The target was a phage protein.

Target sequence: MAEHIFTHEGTVVFEGRSRTVKLRRDNHHWVDPDRHRYSPQDGRAASQAVKGAVLVLSTVRWLPGAKKAAEQLKAFPYKGRVHALGAAWHYVLLRRTKNFYVDPHGRKYRRDTGWSVDGLLKLSLNSIKPSVGERKYVSI

Starting minibinder sequence: MDENLSEEEKIIKAIELYFTFDYLSEQGDEESKKEAREVYLELKSIAAGNPDLAESFFYNFDRYFLQ

Folding the sequences together gives this model.
């Protein structure tokens, strides 16, 4: 099961108490790990369970590791499974060019066969997907 | 080997390990769960000394893996 990556943090005030929560952004809200939603315009809770809670928008900041990860996912918007002959596969990030998929180390995989140019690695073409999920719930 | 990775290389590796873990965790068989645990441990090793990486990735992993 894919879990959402949390990219930000911010302070929520509820019943006179404040706490820092992890946040992700969907199309309409800031969302915490318990799926409580907060307006990006004024921070007010949209979820009944925390009615009256306010996310203090001025405290919302990128987590530094998540910011750098988001930059890599923009540069490499695809992922696919790669293996050396006789070895276990692993996911790699990919960008797409006219004739190749290209990983972050500059390795090129032919778009028609999946074989790397040097012949040492095989990209499974049927494994290639966008590195982030469907648009309606993308938090990066 | 891990002590020689740049910060950028660690970020890329963490993302790739996360995707590998996510796939293996969804397979349901015991061998895939065992492999997922090994991938999780590798991700923890890369995040050692990188609390921002650990905070972003392990919060999600720990919730899933420790259920």
């Amino acid at each position: 099961m894919a879990e959402h990556i949390f990219t930000h943090e911010g302070t929520v005030v509820f019943e006179g108490r404040s706490r820092t929560v992890k946040l992700r952004r969907d199309n309409h809200h800031w969302v915490d790990p318990d799926r409580h939603r907060y307006s990006p315009q004024d921070g007010r809770a949209a979820s009944q369970a925390v009615k009256g809670a306010v996310l203090v928008l001025s405290t919302v900041r990128w987590l530094p590791g998540a910011k750098k990860a988001a930059e890599q996912l923009k540069a490499f918007p695809y992922k696919g499974r790669v293996h050396a002959l006789g070895a276990a596969w692993h996911y790699v990030l990919l960008r797409r060019t006219k004739n190749f998929y290209v990983d972050p180390h500059g390795r090129k995989y032919r778009r028609d066969t999946g074989w790397s140019v040097d012949g040492l690695l095989k990209l499974s073409l049927n494994s290639i997907k966008p590195s982030v999920g469907e648009r309606k719930y993308v938090s990066i | 080997m891990d002590e020689n990775l740049s910060e950028e290389e660690k970020i890329i590796k963490a993302i790739e390990l996360y995707f590998t873990f996510d796939y293996l965790s969804e397979q349901g068989d015991e061998e895939s769960k065992k492999e997922a645990r090994e991938v999780y441990l590798e991700l923890k090793s890369i995040a050692a000394g990188n609390p921002d990486l650990a905070e972003s990735f392990f919060y999600n992993f720990d919730r899933y893996f420790l259920q």

All structures and effects described here are computed predictions, and none has been checked by experiment.

The first variant was I11P+N60Q. In the starting binder, I11 in helix 1 lay against target K68 and A69, and N60 in helix 3 hydrogen-bonded to the backbone of target H4. Predicted affinity was far lower, and no reliable binding mode emerged. Proline probably disrupted helix 1, although the two substitutions were not separated here.

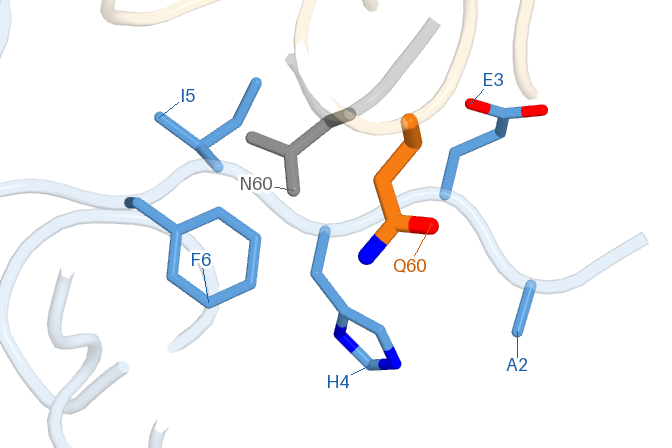
N60Q near target H4, I5 and F6, with the old side chain gray, the new one orange and target residues blue. Each close-up shows one of several predicted models, with close polar atoms joined by dashes; a bond that most other predictions lack is treated as absent in the text.

S56F replaced a serine in helix 3 that only grazed target F6, L63, G65 and A66. Computed binding went up, and this variant became the current lead. The phenylalanine rested on target I5, G65 and A66, probably covering nonpolar surface that serine was too small to reach. Elsewhere, binder D52 gained a salt bridge to target K68, while binder I11 lost contact with target A69.

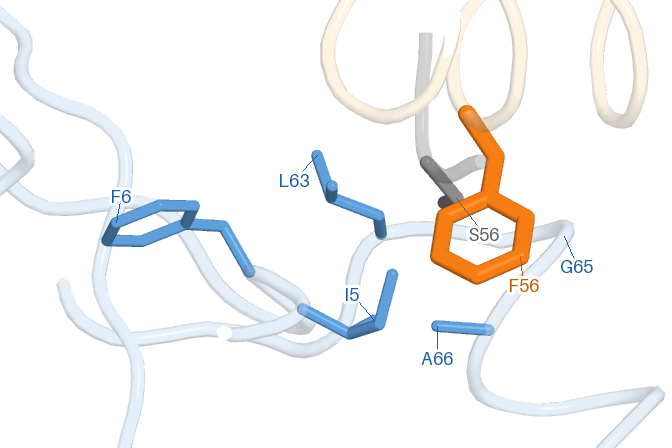
S56F with target I5, F6, L63, G65 and A66.

N60Q was then made alone. In the current lead, N60 touched target I5 and hydrogen-bonded to the backbone of target F6. Predicted affinity was essentially unchanged, and the substitution was not kept. Glutamine preserved both interactions, suggesting room for a slightly longer amide and pointing to proline as the main problem in the first variant.

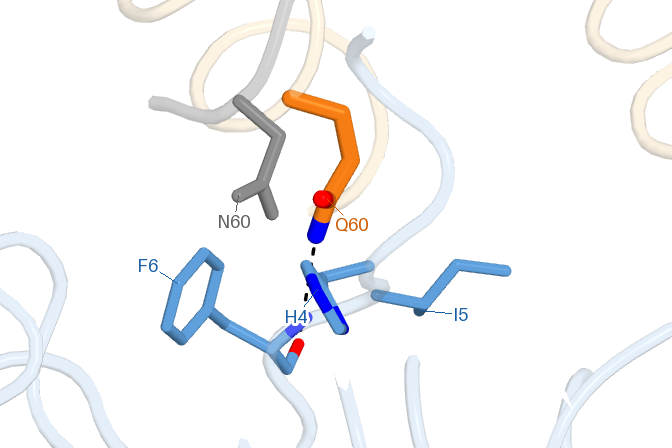
N60Q beside target H4, I5 and F6.

E16M+Y18E altered two residues in helix 1. E16 lay along Y91 and V92 of a target strand and hydrogen-bonded to the backbone of L93, while Y18 contacted target I5. The calculation strongly disfavored the pair and could not place the binder reliably. Methionine cannot reproduce glutamate's hydrogen bond, and glutamate is a poor partner for isoleucine, so either change could have been responsible.

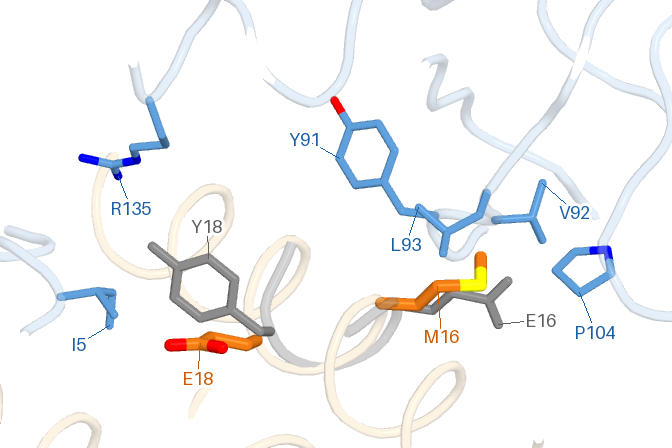
E16M+Y18E laid onto the earlier design's pose, with target I5, Y91, V92 and L93.

In I12F+Y64H, the original I12 sat against target Q72 and P104, and the loop residue Y64 touched target A2 and E3, hydrogen-bonding to the E3 backbone. The combination was expected to hurt binding severely. No dependable complex was obtained. The ring at position 12 may have been too bulky, but a cost from replacing Y64 could not be excluded.

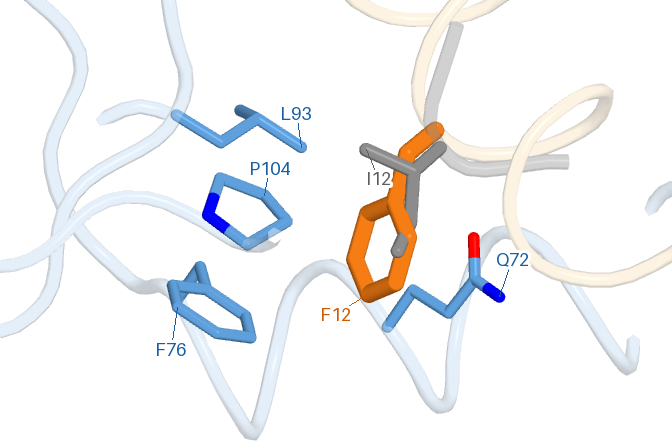
I12F among target Q72, F76, L93 and P104.

I15L changed a helix 1 residue that contacted target A69, Q72, L73 and L93. Computed binding stayed about level, so the current lead was retained. Leucine kept all these contacts except Q72. This largely hydrophobic site, between a target helix and strand, appeared to accept either isomer.

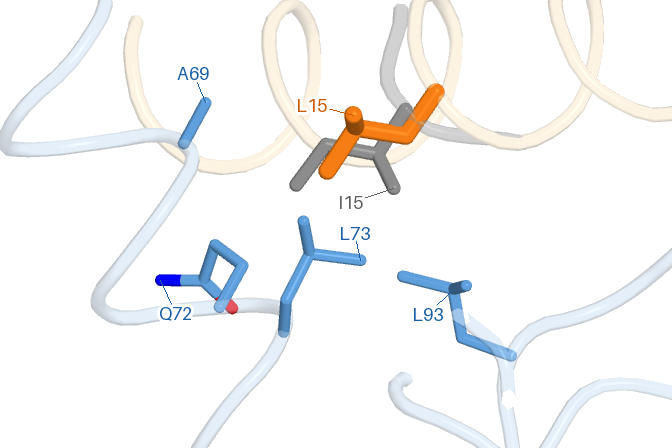
I15L with target A69, Q72, L73 and L93.

I11V+Y23D combined a change at I11, which now touched only target K68, with one at Y23, which lay on target W89 and Y91. Predicted affinity was higher, and both substitutions were carried forward. V11 contacted K68 and A69. D23 stayed against both aromatic residues, adding a salt bridge to target R81 and a hydrogen bond to Y91. Binder T20 and L24 also gained contacts with target H90 and W89, respectively, while binder E7 lost its salt bridge to K68. Pairing an acid with R81 was a plausible source of the gain, though neither substitution was tested alone.

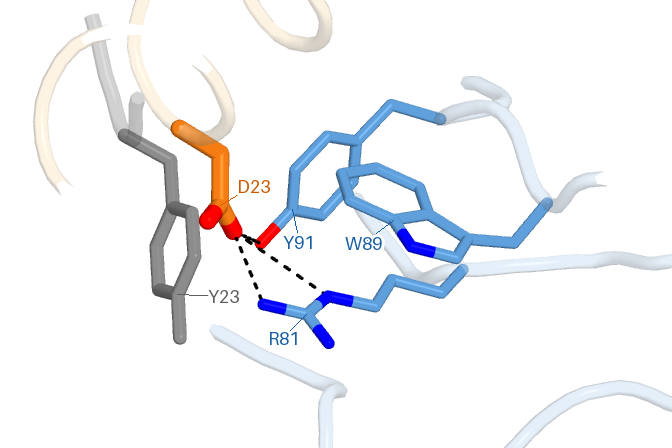
Y23D with target R81, W89 and Y91.

The next variant was E16Y+L24R. E16 lay along target Y91, V92 and L93 and held its hydrogen bond to the L93 backbone, while L24 touched target W89. Computed binding dropped sharply, leaving no trustworthy model of the complex. As with E16M, losing the carboxylate that engaged the strand was a possible cause, but the added positive charge at position 24 may also have mattered.

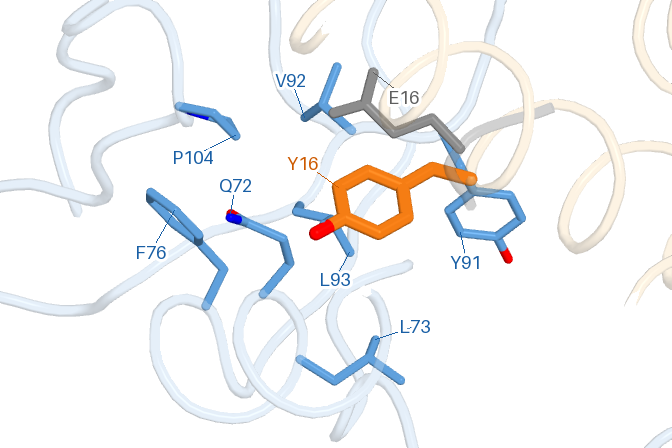
E16Y laid onto the earlier design's pose, with target Y91, V92, L93 and P104.

I12V+F56E involved I12, against target Q72 and P104, and F56, which covered target I5, G65, A66 and A69. The pair was computed to be highly unfavorable. V12 kept both neighbors, whereas E56 retained only A66, to whose backbone it hydrogen-bonded. Binder N60 also lost its hydrogen bond to target F6. Replacing a ring with a charge on this nonpolar patch probably accounted for much of the loss, although valine may have contributed.

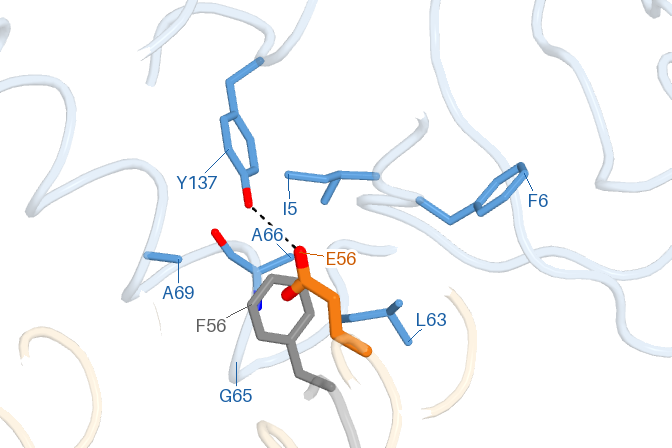
F56E with target I5, G65, A66 and A69.

In E55Y+R63M, the original E55 in helix 3 formed a salt bridge with target K22 but also lay near the like charge of target E9. The loop residue R63 touched target F6. The calculation favored this variant, which became the current lead. Y55 rested on target P64, and M63 made no consistent contact. Binder Y59 exchanged its contact with F6 for one with target L63 and a backbone hydrogen bond to K22. Relief of charge repulsion and an aromatic ring against proline may have outweighed the lost salt bridge, but the individual contributions were unresolved.

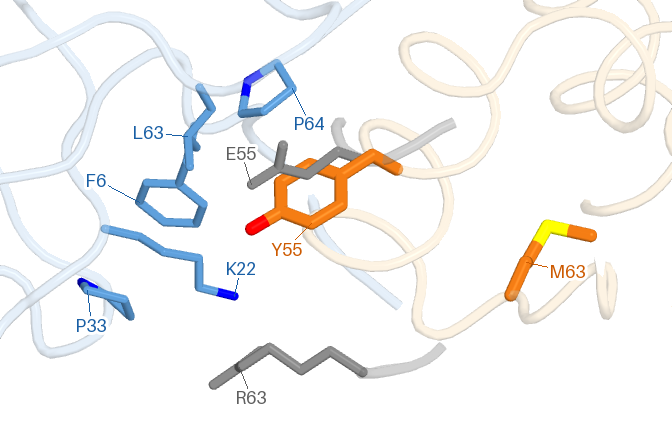
E55Y+R63M with target F6, K22, P33, L63 and P64.

E8N shortened and neutralized a helix 1 residue that touched and hydrogen-bonded to target Q72. The effect was computed to be roughly neutral, and E8 was kept. Asparagine made only marginal contact with target K68 and Q72, suggesting that the original hydrogen bond contributed little.

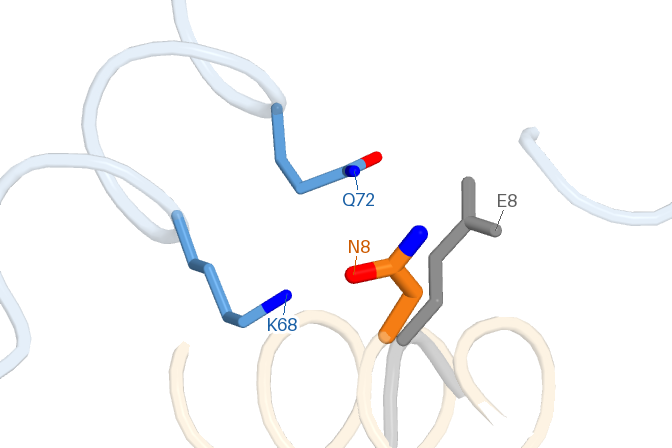
E8N near target K68 and Q72.

D2Y+N60Q changed D2, a loop residue with no persistent target contact, and N60, still touching target I5 and bonded to the F6 backbone. Predicted affinity was lower. Q60 kept those interactions and lay against F6 as well, while Y2 found no lasting partner. Because N60Q had been neutral in an earlier background, D2Y was the likelier cause, but the contacts did not explain the decline.

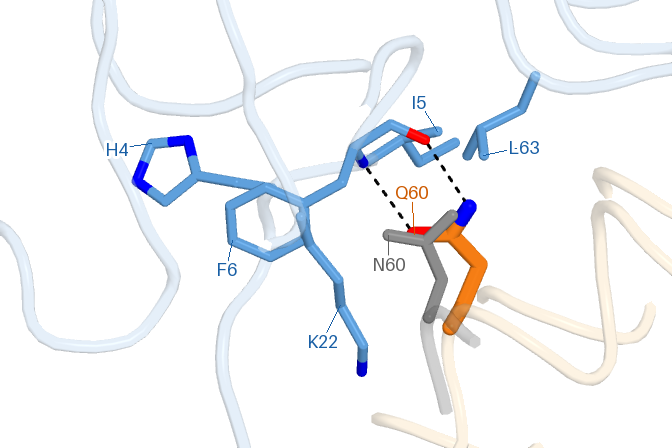
N60Q with target H4, I5, F6, K22 and L63.

I12V+S25I paired a change at I12, against target Q72 and P104, with one at S25, a helix 1 residue with no regular target contact. These substitutions were expected to hurt. V12 had the same neighbors as isoleucine, and I25 did not engage the target. Valine may have filled its site less completely, or I25 may have exposed hydrophobic surface, but the contacts offered no clear answer.

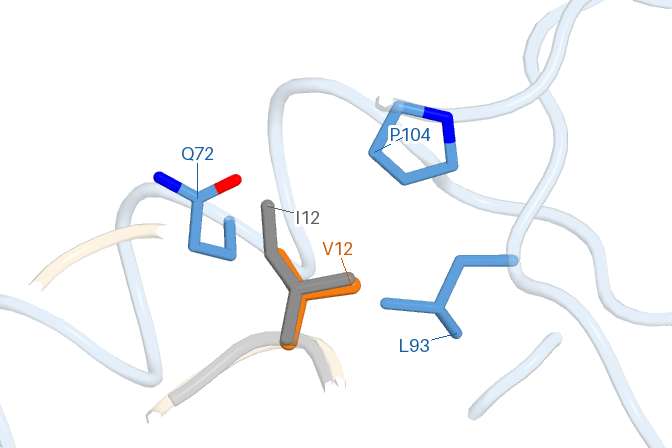
I12V with target Q72, L93 and P104.

In E8F+D22N, the original E8 hydrogen-bonded to target Q72, and D22 in helix 1 touched target M1. Computed binding went down. F8 lay against Q72 without the hydrogen bond, and N22 still touched M1. Since E8N had given up that bond at little cost, a large hydrophobic ring beside the polar glutamine was a more plausible liability, though D22N was not ruled out.

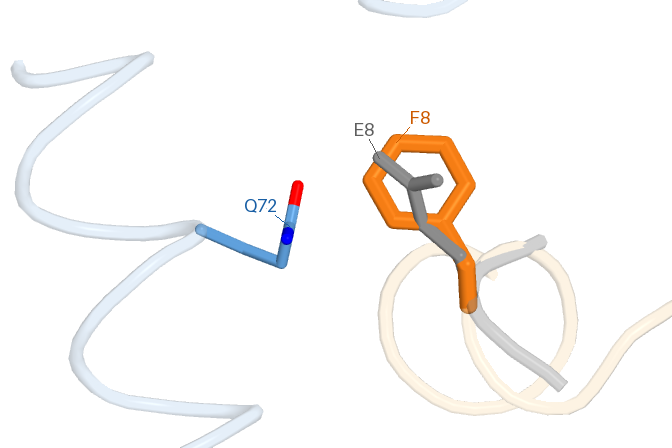
E8F beside target Q72.

I12F+F61R replaced I12, which contacted target Q72 and P104, and F61 in helix 3, which touched target A2. The pair was strongly disfavored by the calculation, and the binder's placement was uncertain. Both variants containing I12F had now behaved this way, consistent with crowding at position 12. However, arginine in place of hydrophobic F61 could also have disturbed the binder's fold.

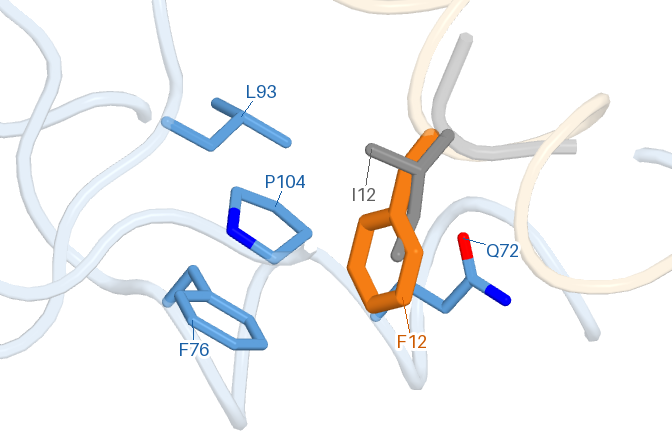
I12F with target Q72, F76, L93 and P104.

E9Q+D23E changed binder E9, which had no stable target contact, and D23, which paired with target R81, lay on W89 and Y91, and hydrogen-bonded to Y91. Predicted affinity hardly moved, and the current lead stood. Q9 remained uninvolved, while E23 kept the salt bridge and aromatic contacts but lost the hydrogen bond. The negative charge therefore seemed more important than the exact side-chain length.

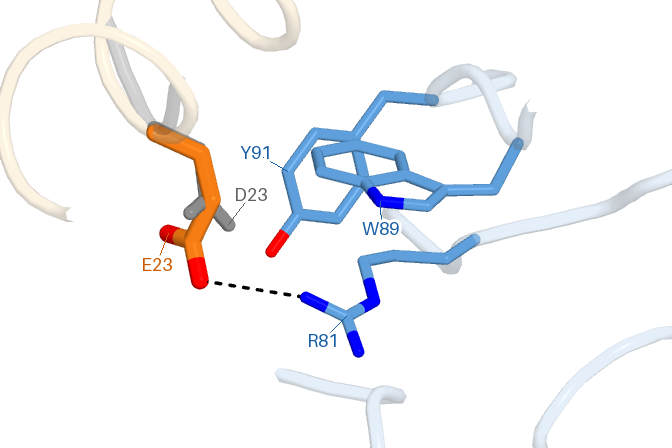
D23E with target R81, W89 and Y91.

V11F enlarged the residue lying against K68 and A69 of the target helix. Computed binding fell steeply. Phenylalanine kept both contacts and also reached target G65, so touching more of the target was not sufficient. The ring was probably too large for a closely fitted site that had accommodated isoleucine and valine.

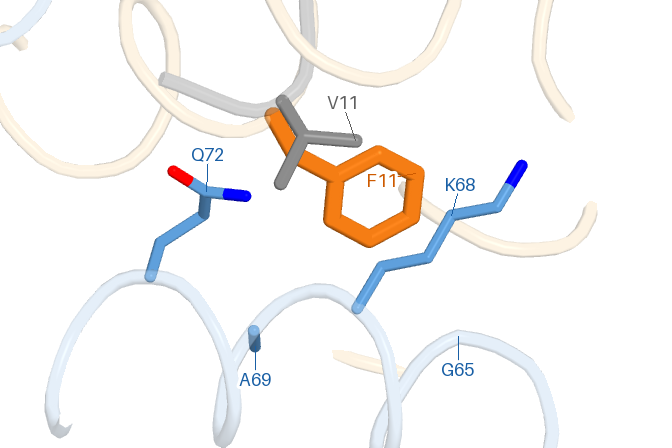
V11F with target G65, K68, A69 and Q72.

N60F replaced the amide that touched target I5 and hydrogen-bonded to the backbone of target F6. It was computed to be very unfavorable. The binder shifted, bringing F60 against target W62, K136 and Y137, with a backbone hydrogen bond to K136. Binder Y55, F56 and Y59 lost their respective interactions with target P64, G65 and K22. Unlike glutamine, phenylalanine could not maintain the side-chain hydrogen bond, and this loss, together with its bulk, probably dislodged helix 3.

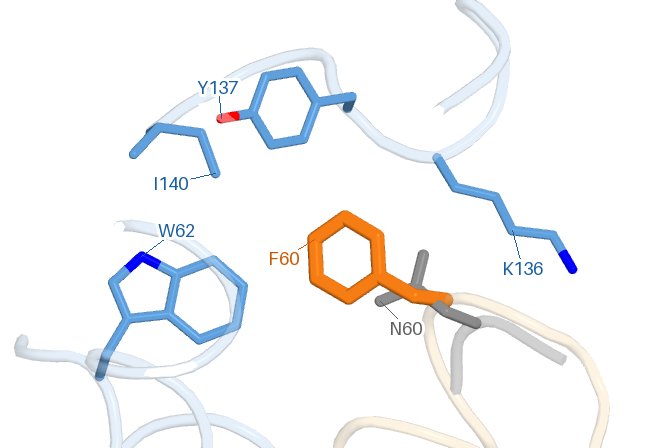
N60F with target W62, K136, Y137 and I140, the old binder laid onto the new pose.

In I15L+D22K, the original I15 contacted target A69, L73 and L93, and D22 touched target M1. The pair was expected to help and was kept. L15 retained L73 and L93, while binder K22 had no persistent target contact. The earlier neutrality of I15L pointed tentatively to D22K, perhaps through removal of one charge from an acid-rich binder, but the background had changed and the contacts did not account for the gain.

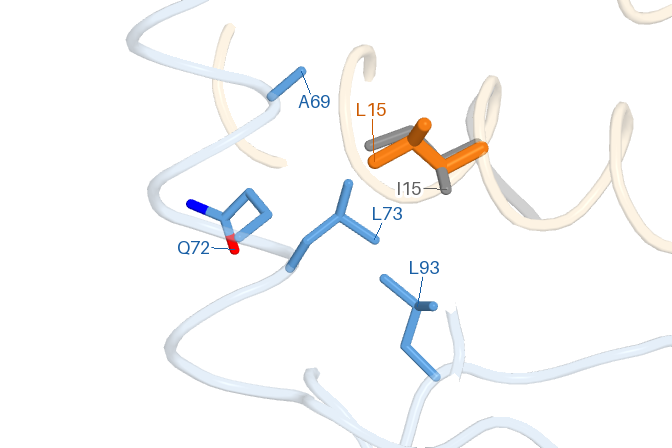
I15L among target A69, Q72, L73 and L93.

That variant was the best overall, carrying I11V+I15L+D22K+Y23D+E55Y+S56F+R63M. Its predicted affinity was far higher than that of the starting binder, and its interface was modelled with confidence.

Final sequence: MDENLSEEEKVIKALELYFTFKDLSEQGDEESKKEAREVYLELKSIAAGNPDLAYFFFYNFDMYFLQ

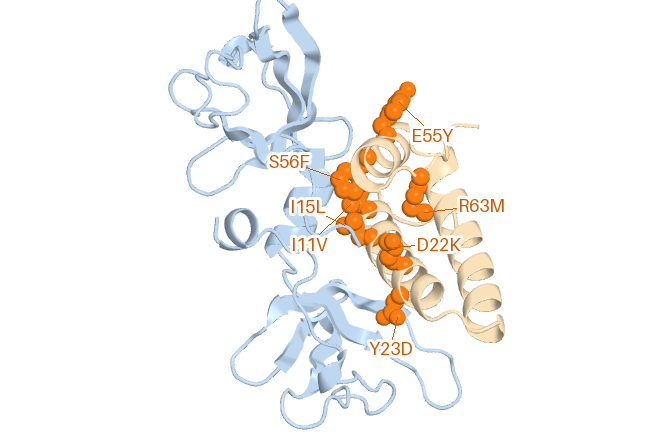
The final complex, with the target pale blue, the binder pale orange and side chains that differ from the start shown as orange spheres.

Taken together, the predictions favored a binder whose helix 1 presented modest aliphatic side chains to the target helix and its neighbors: valine or isoleucine at 11 against K68 and A69, isoleucine at 12 against Q72 and P104, and leucine or isoleucine at 15 against L73 and L93. Binder F19 and T20, never varied, extended the interface across target Y91. The target strands appeared to suit acidic partners, with glutamate at 16 bonded to the L93 backbone and aspartate or glutamate at 23 paired with R81, although these positions were changed only in pairs.

On helix 3, the calculations favored phenylalanine at 56 over target I5, G65, A66 and A69, the only gain traced to a single substitution, and an amide at 60 to engage the F6 backbone. Tyrosine at 55 against target P64 belonged to a favored pair, and binder Y59 contacted target L63 and K22. The clearest things to avoid were phenylalanine at 11 or 60. Paired substitutions also argued against proline at 11, a ring at 8 or 12, removal of E16 and an acid at 56. Added bulk was predicted to help where serine had barely reached a nonpolar surface, and to hurt where a smaller residue already fitted or supplied a hydrogen bond to the target backbone.